# Shaping a nanobody around a histidine on an ArsR-type protein

A histidine sits at the end of a helix, just before a short loop, and all three CDRs of the starting nanobody meet it. It belongs to the target, an HTH ArsR-type domain-containing protein from Planococcaceae.

Target sequence: MDYIALEQYLKGIGDQNRLRILTYLMHESLCVCELTELLDMTQPAISQHMRKLKTADIVSEEKRGRWTIWSLNVRHPQYPVLIHLLSLLPAPARTVEDLIIEGKKVMCEE

Starting nanobody: DVQLVESGGGLVQPGGSLRLSCAASESTFRRYGIAWYRQGPGEQRELVAVILRDGYGDYADSVKGRFTISRDNAKNMVYLLMSNLRPEDTAVYYCNRPDGGPWGQGTQVTVSS

This is the structural model for those sequences.
């Protein structure tokens, strides 16, 4: 890895909302609609952050039916550094299961 | 409130198989992903595999294709099935949350000819 690649990685994670997203992705693979409800952010804001994280190769996507599901890229050479940084932050307050129990069933819309 | 206990290690010949177990509390199992790590003599602890609450699993390149991580939600257990073991897989194996927590004693895996 060279200085340019590391700079791009750090710029990819260097936002408080992207760090919040990443703490959730440590424990669940999630779609944008689920992240929206868990983090109380708008779908356009979440989608923009996910594009930035994907461009920096920090996250991976998978299609499950019509939904795009996001997870951390555990094979990224800097994954151990990311996990260490995220470990300094509060653990996620809620899970998708908690949303369902609270009656906040999340449906991703087209 | 991380309560994770490793078991299932032992001595095995190259090419052999072992299944490691990770017991978690219900609260830990409900809220967090679980990862397996290993630490060889004189080495830093390294990620081996991760399994998320929803069942998504992924692996370090060095073990992909040989190791399988799984979870049994009814028993609050995570398993690491290790196949085609090699001497370089010799290490103490630990399970924990990906974001860390108190480390257990681990379970020793020794692969020797």
């Amino acid at each position: 890895m060279d200085y340019i690649a590391l700079e791009q990685y750090l710029k990819g994670i260097g936002d408080q909302n992207r760090l919040r997203i990443l703490t959730y992705l440590m424990h669940e693979s999630l779609c944008v609609c689920e992240l929206t409800e868990l983090l109380d952010m708008t779908q356009p804001a979440i989608s923009q952050h996910m594009r930035k994280l994907k461009t920096a190769d920090i996250v991976s996507e998978e299609k499950r039916g019509r939904w795009t599901i996001w997870s951390l890229n555990v094979r990224h050479p800097q994954y151990p550094v990311l996990i260490h940084l995220l470990s300094l932050l509060p653990a996620p307050a809620r899970t998708v299961e908690d949303l369902i129990i609270e009656g906040k069933k999340v449906m991703c819309e087209e | 409130d991380v309560q994770l206990v490793e078991s299932g290690g032992g001595l095995v010949q190259p090419g052999g198989s072992l299944r490691l177990s990770c017991a978690a509390s219900e609260s830990t199992f409900r809220r967090y992903g679980i990862a397996w790590y290993r630490q060889g003599p004189g080495e830093q602890r390294e990620l081996v595999a991760v399994i998320l609450r929803d069942g998504y699993g992924d692996y370090a390149d060095s073990v992909k294709g040989r190791f399988t991580i799984s979870r049994d939600n009814a028993k609050n257990m995570v398993y690491l099935l290790m196949s085609n073991l090699r001497p370089e897989d010799t290490a103490v194996y630990y399970c924990n949350r990906p974001d860390g927590g108190p480390w257990g004693q681990g379970t020793q895996v020794t692969v020797s000819s």

The structures and binding outcomes here all come from computation, not measurement. Numbering runs sequentially along each chain, with no antibody scheme, which makes the histidine the target's H27. Every mutation is in the nanobody, and each candidate is built on and compared with the current lead, initially the starting design.

## R to F at position 31

R31 in CDR1 forms a salt bridge with target D98 and hydrogen bonds to the backbone of target P92 and A93. Is phenylalanine a predicted upgrade or downgrade?

A large downgrade, with no reliable binding pose. A phenyl ring offers neither charge nor hydrogen bond donors, which probably makes it unsuitable here.

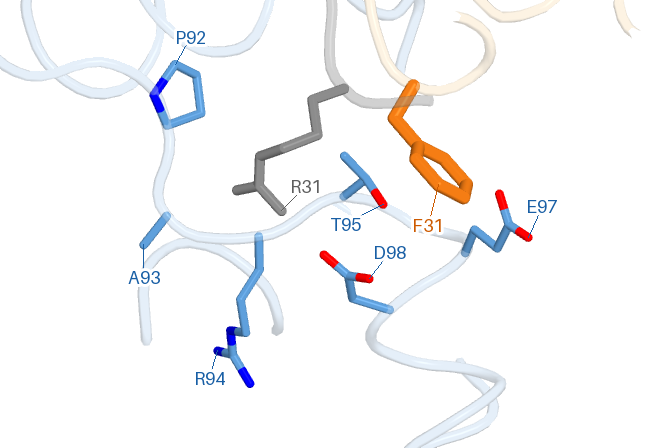
R to F at position 31, overlaid on the earlier pose near target P92, A93 and D98, with the old side chain gray, the new orange and target residues blue. In every panel, a dashed line is a polar contact in that particular model; a bond that most other predictions lack is treated as absent in the text.

## Y to Q at position 32

Y32 in CDR1 rests against target H27. Would discarding the glutamine candidate mean missing a better binder?

No, predicted binding declines steeply, and the model cannot place the nanobody with confidence. A flexible amide is probably a poor substitute for a flat ring against the histidine.

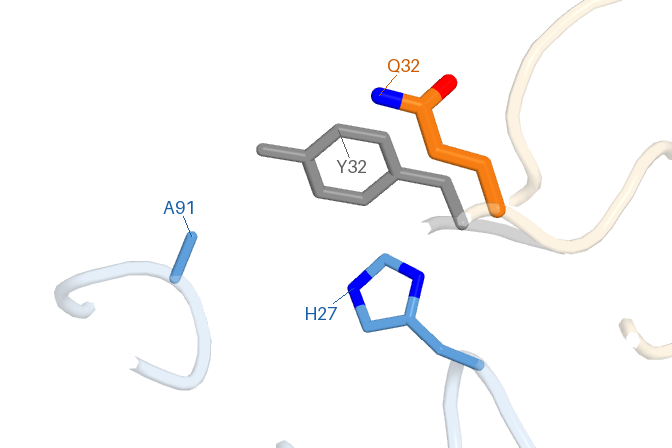
Y to Q at position 32, with target H27 and A91.

## D to L at position 58

D58 in CDR2 touches target V74 and pairs with target R75. Does leucine improve binding?

No, it is predicted to bind far worse, in no dependable orientation. Leucine might suit the valine, but it cannot balance the arginine's charge, which appears to matter more.

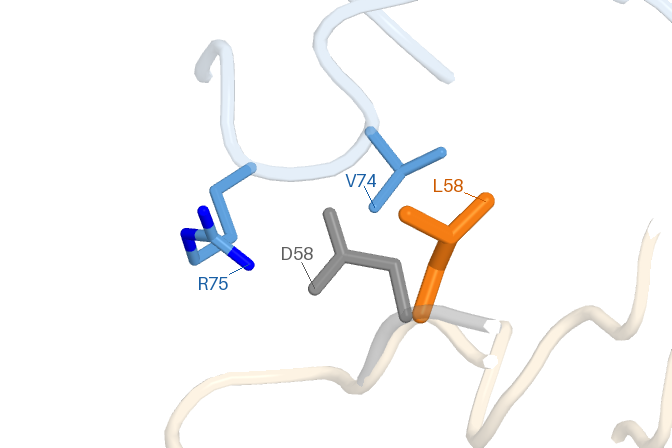
D to L at position 58, overlaid on the earlier pose beside target V74 and R75.

## L to N at position 52

L52 in CDR2 lies along target H27, E28 and S29. Suppose someone claims asparagine makes a better binder: do the predictions agree?

They disagree strongly, and no convincing complex emerges. Although these target residues are polar, their backbone and carbon atoms offer a surface that leucine likely covers better.

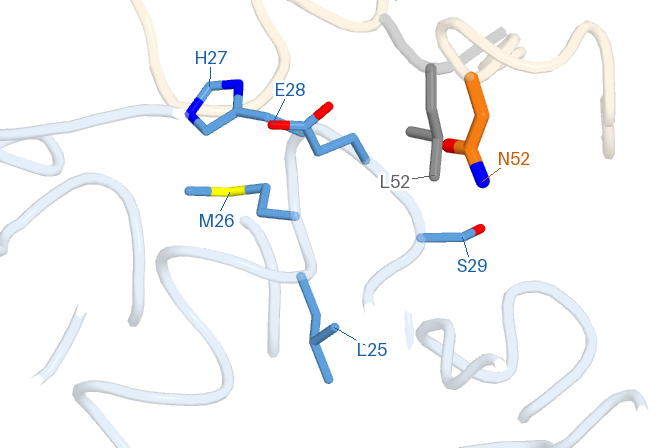
L to N at position 52, along target H27, E28 and S29.

## R to Y at position 53

R53 in CDR2 makes a backbone-to-backbone hydrogen bond with target H27, touches target E28 and T95, and forms salt bridges with target E28 and E97. Could tyrosine weaken the interaction?

Yes, greatly, in the prediction, and the pose becomes uncertain. The rigid ring may fit badly, though this candidate alone cannot separate shape from lost charge. The starting design remains the current lead.

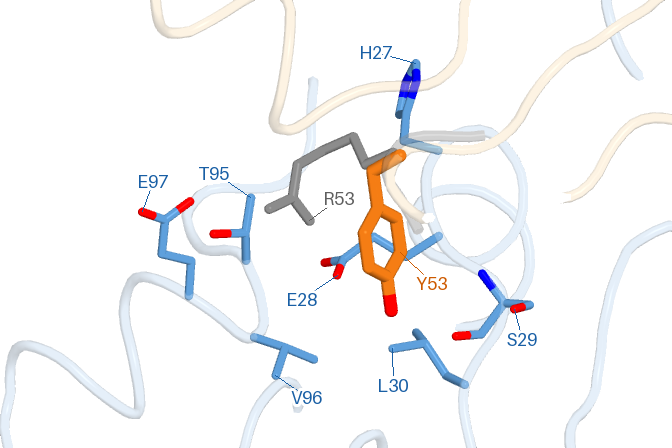
R to Y at position 53, overlaid on the earlier pose near target H27, E28, T95 and E97.

## P to I at position 98

The nanobody's P98, in CDR3, leans on target H27. Does isoleucine move predicted binding up or down?

Far up, and this candidate becomes the current lead. I98 reaches target I83, while nanobody V50 meets target V74 and nanobody R53 settles against H27. The salt bridge to target E97 passes from nanobody R53 to R30. A branched hydrophobic side chain plausibly suits this helical surface, and removing proline may also free the loop.

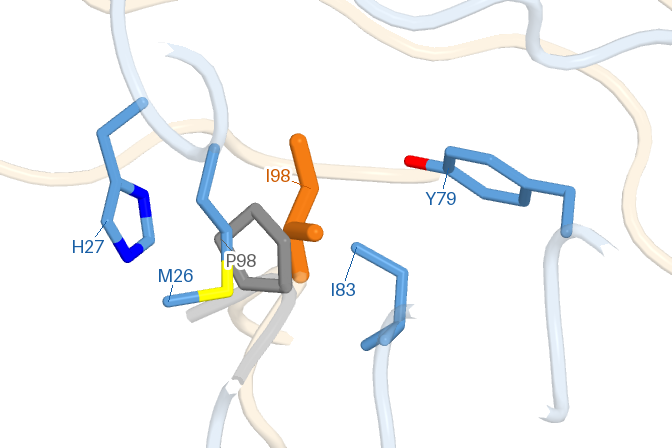
P to I at position 98, among target M26, H27, Y79 and I83.

## R to L at position 53

R53 now touches target H27, E28 and T95, keeping its backbone bond to H27 and salt bridge to E28. Would skipping leucine mean overlooking an improvement?

Yes, it is predicted to bind better and is carried forward. L53 preserves the backbone bond and lies against H27 and E28, while nanobody Y56 gains a hydrogen bond to target S71. The charge is evidently dispensable here, which suggests that tyrosine's earlier problem is shape.

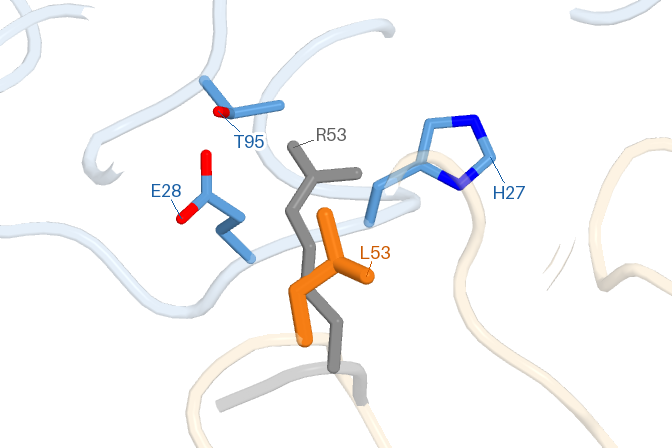
R to L at position 53, beside target H27, E28 and T95.

## G to A at position 33 and Y to K at position 56

G33 in CDR1 hydrogen bonds to target H27 through its backbone. Y56 in CDR2 touches target S29 and S71 and hydrogen bonds to the latter. Do alanine and lysine together help?

Yes, predicted binding rises, and both join the current lead. A33 keeps the backbone bond and adds packing against H27, while K56 retains only a contact with S71. Nanobody R30 also pairs with target D98. The new methyl may fill a small gap, but neither mutation can be credited separately.

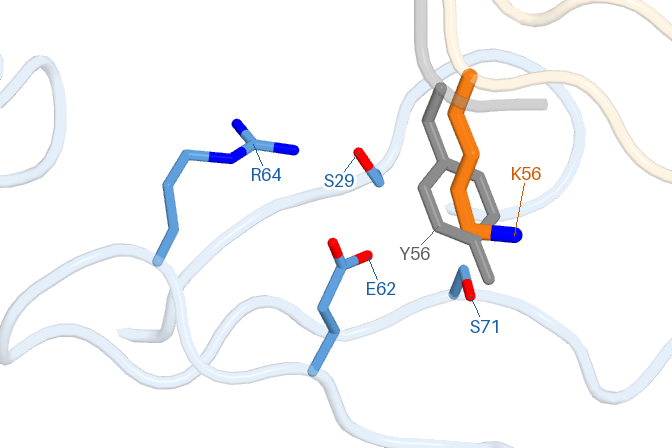
Y to K at position 56, near target S29, E62, R64 and S71.

## Y to F at position 32

Y32 still sits against target H27. Is it fair to call the phenylalanine candidate a better binder?

No, the two are about equal in the model, so tyrosine stays. F32 touches H27 and also target A91. Taken with the glutamine result, this suggests that the ring matters and the hydroxyl adds little.

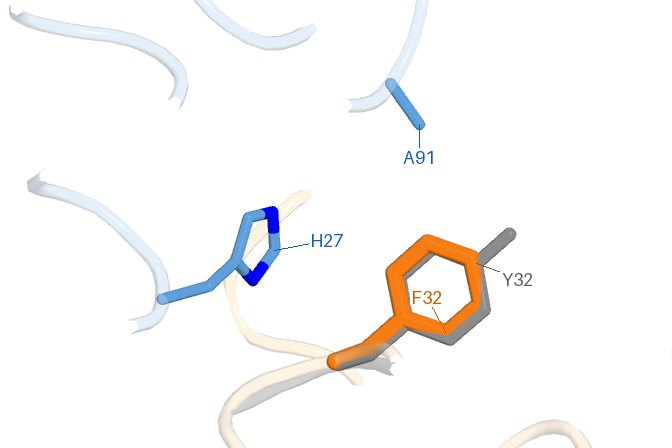
Y to F at position 32, with target H27 and A91.

## V to S at position 50

V50 in CDR2 only grazes target V74 and Y79. Might serine loosen the complex?

Probably not: predicted binding stays similar, and valine is retained. S50 has no lasting target contact. Nanobody Y32 gains target A91 while nanobody I98 loses target I83. Valine's marginal contacts seem to contribute little.

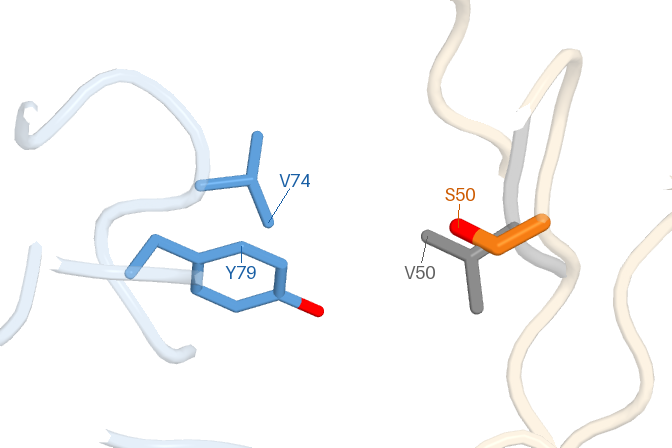
V to S at position 50, near target V74 and Y79.

## A to T at position 33

A33 packs against target H27 and holds it by a backbone hydrogen bond. Is threonine a step forward or back?

A predicted step back, so alanine stays. T33 keeps that bond and adds hydrogen bonds to the backbone of target M26 and H27. However, it no longer packs on H27, and neither does nanobody D99. The branched side chain may crowd a tight spot.

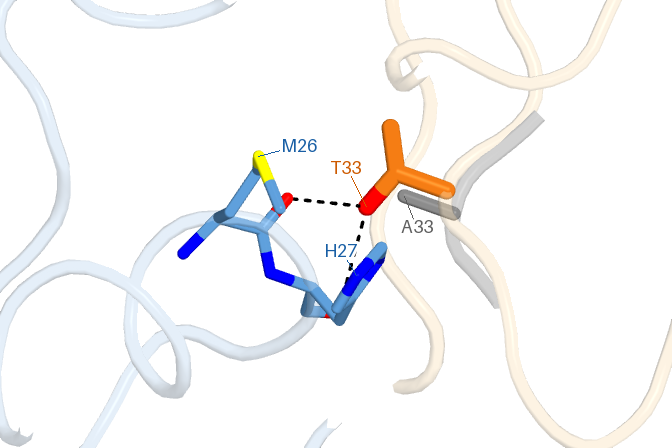
A to T at position 33, against target M26 and H27.

## Y to F at position 59

Y59 in CDR2 barely reaches target R75. Would leaving out phenylalanine forfeit a better binder?

No, it is expected to bind about the same, and the current lead stands. F59 hydrogen bonds to R75 through its backbone, which does not require any particular ring. The side chain is probably peripheral.

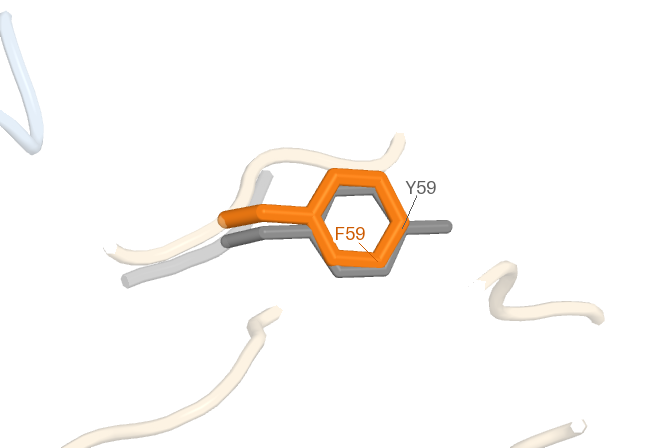
Y to F at position 59, with no target residue close enough to be drawn.

## I to V at position 98

In the current lead, I98 contacts target M26 and I83. Does valine make binding stronger?

No, the prediction hardly changes, and isoleucine is kept. V98 touches M26 but not I83, and nanobody D99 loses its backbone bond to target S87. Reaching I83 thus seems optional; the advantage over proline may lie in M26 packing or loop shape.

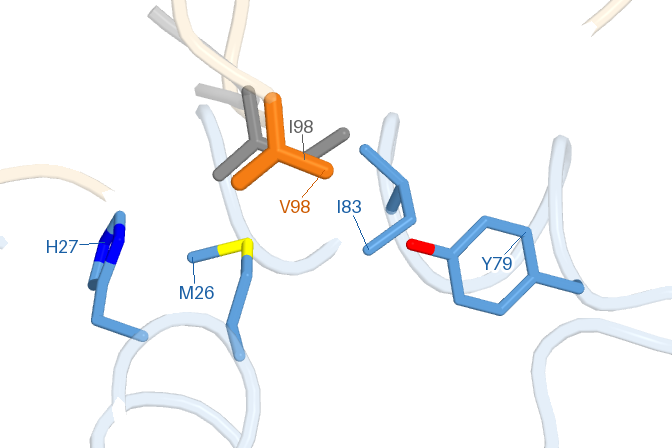
I to V at position 98, among target M26, H27, Y79 and I83.

## L to K at position 52

L52 continues to cover target H27, E28 and S29. Would a claim that lysine binds better hold up?

No, modelled binding is worse, and leucine remains. K52 touches H27 and E28 and hydrogen bonds to S29, but forms no salt bridge with the glutamate. Nanobody D58 loses its pairing with target R75, and nanobody K56 leaves target S71. A polar tip here may displace the rest of CDR2.

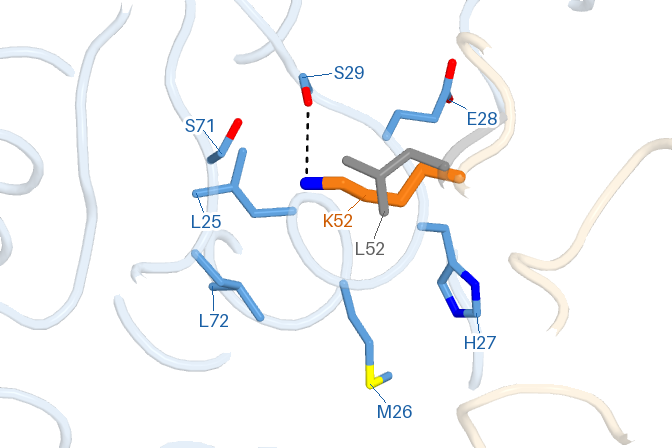
L to K at position 52, along target H27, E28, S29 and S71.

## A to N at position 33

A33 presents its methyl and backbone to target H27. Is there a risk that asparagine weakens binding?

Yes, the predicted loss is large, with no trustworthy pose, so alanine is kept. As with threonine, a bigger polar group probably lacks room so near the target's backbone.

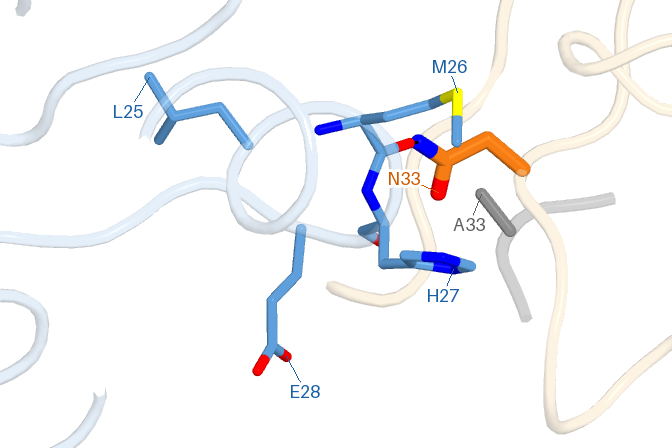
A to N at position 33, near target M26, H27 and E28.

## L to Y at position 53

L53 in the current lead contacts target H27, E28 and T95 and bonds to H27 backbone to backbone. In this setting, is tyrosine a gain or a loss?

A large predicted loss, so leucine stays. Y53 keeps the backbone bond but packs only on E28. Nanobody R31 trades target P92 for E28 and V96, and nanobody R30 loses target D98. No charge is removed this time, strengthening the inference that the ring fits poorly and disturbs CDR1.

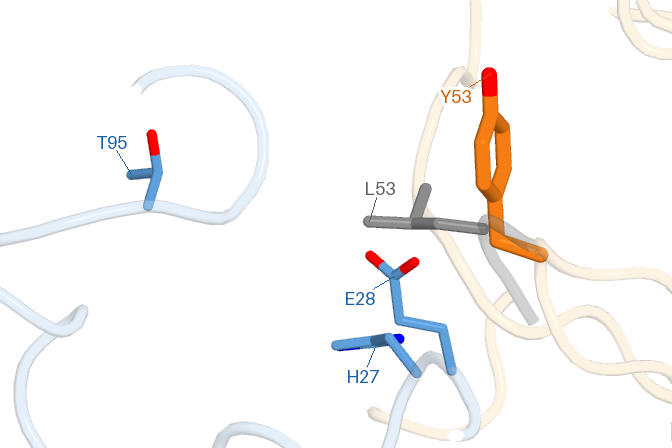
L to Y at position 53, beside target H27, E28 and T95.

## L to N at position 52 and D to N at position 54

L52 packs along target H27 to S29. Nearby in CDR2, D54 hydrogen bonds to the side chain and backbone of target S29 and pairs with target R64. Would passing over the double asparagine candidate sacrifice a better binder?

No, predicted binding falls sharply, and neither mutation is kept. N52 exchanges its packing for a hydrogen bond to S29. N54 still touches S29 and bonds to its backbone, but loses the side-chain bond and salt bridge. Asparagine at 52 alone is already damaging in the starting design, so the cost at 54 is unknown.

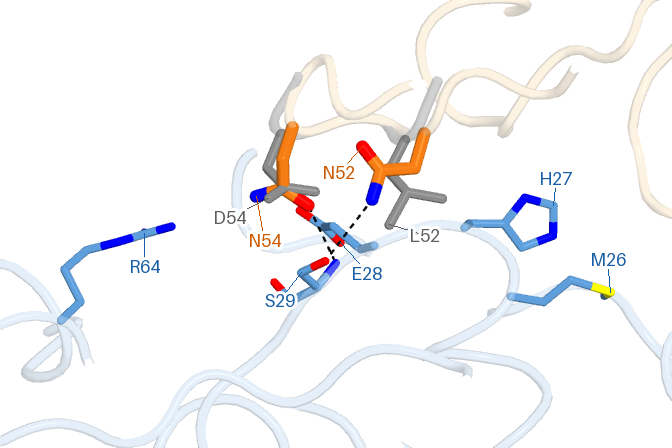
L to N at position 52 and D to N at position 54, near target H27, E28, S29 and R64.

## What this target wants

The best design carries G to A at position 33, R to L at 53, Y to K at 56 and P to I at 98. Its modelled interface is confident, and it is predicted to bind far better than the start.

Final nanobody: DVQLVESGGGLVQPGGSLRLSCAASESTFRRYAIAWYRQGPGEQRELVAVILLDGKGDYADSVKGRFTISRDNAKNMVYLLMSNLRPEDTAVYYCNRIDGGPWGQGTQVTVSS

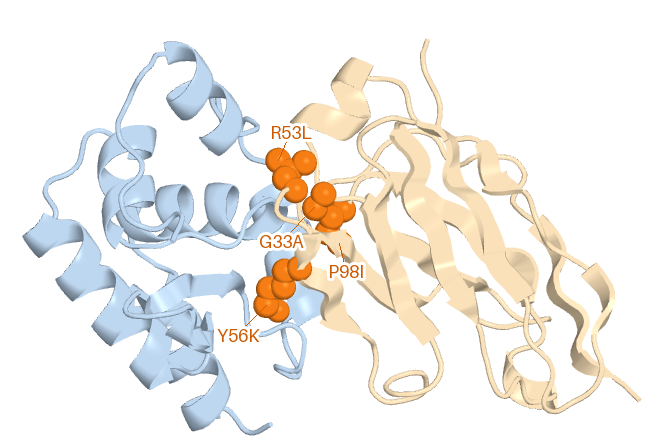
The final complex, with the target pale blue, the nanobody pale orange and side chains that differ from the start as orange spheres.

The predictions favor close, largely nonpolar packing around target H27 and its loop: an aromatic ring at nanobody position 32, a small residue at 33, and leucines at 52 and 53. Isoleucine or valine at 98 suits the surface at target M26.

Around that core, they favor keeping nanobody R31 by the backbone of target P92 and nanobody D58 opposite target R75. The nanobody's R30 and D54 pair with target D98 and R64, though neither is tested alone, nor is lysine at 56. Positions 50 and 59 tolerate the mutations tried.

The predictions argue against polar replacements for the side chains at 32, 33 and 52, tyrosine at 53, proline at 98, and hydrophobic swaps at 31 and 58. Near the histidine, an added hydrogen bond does not appear to repay lost packing.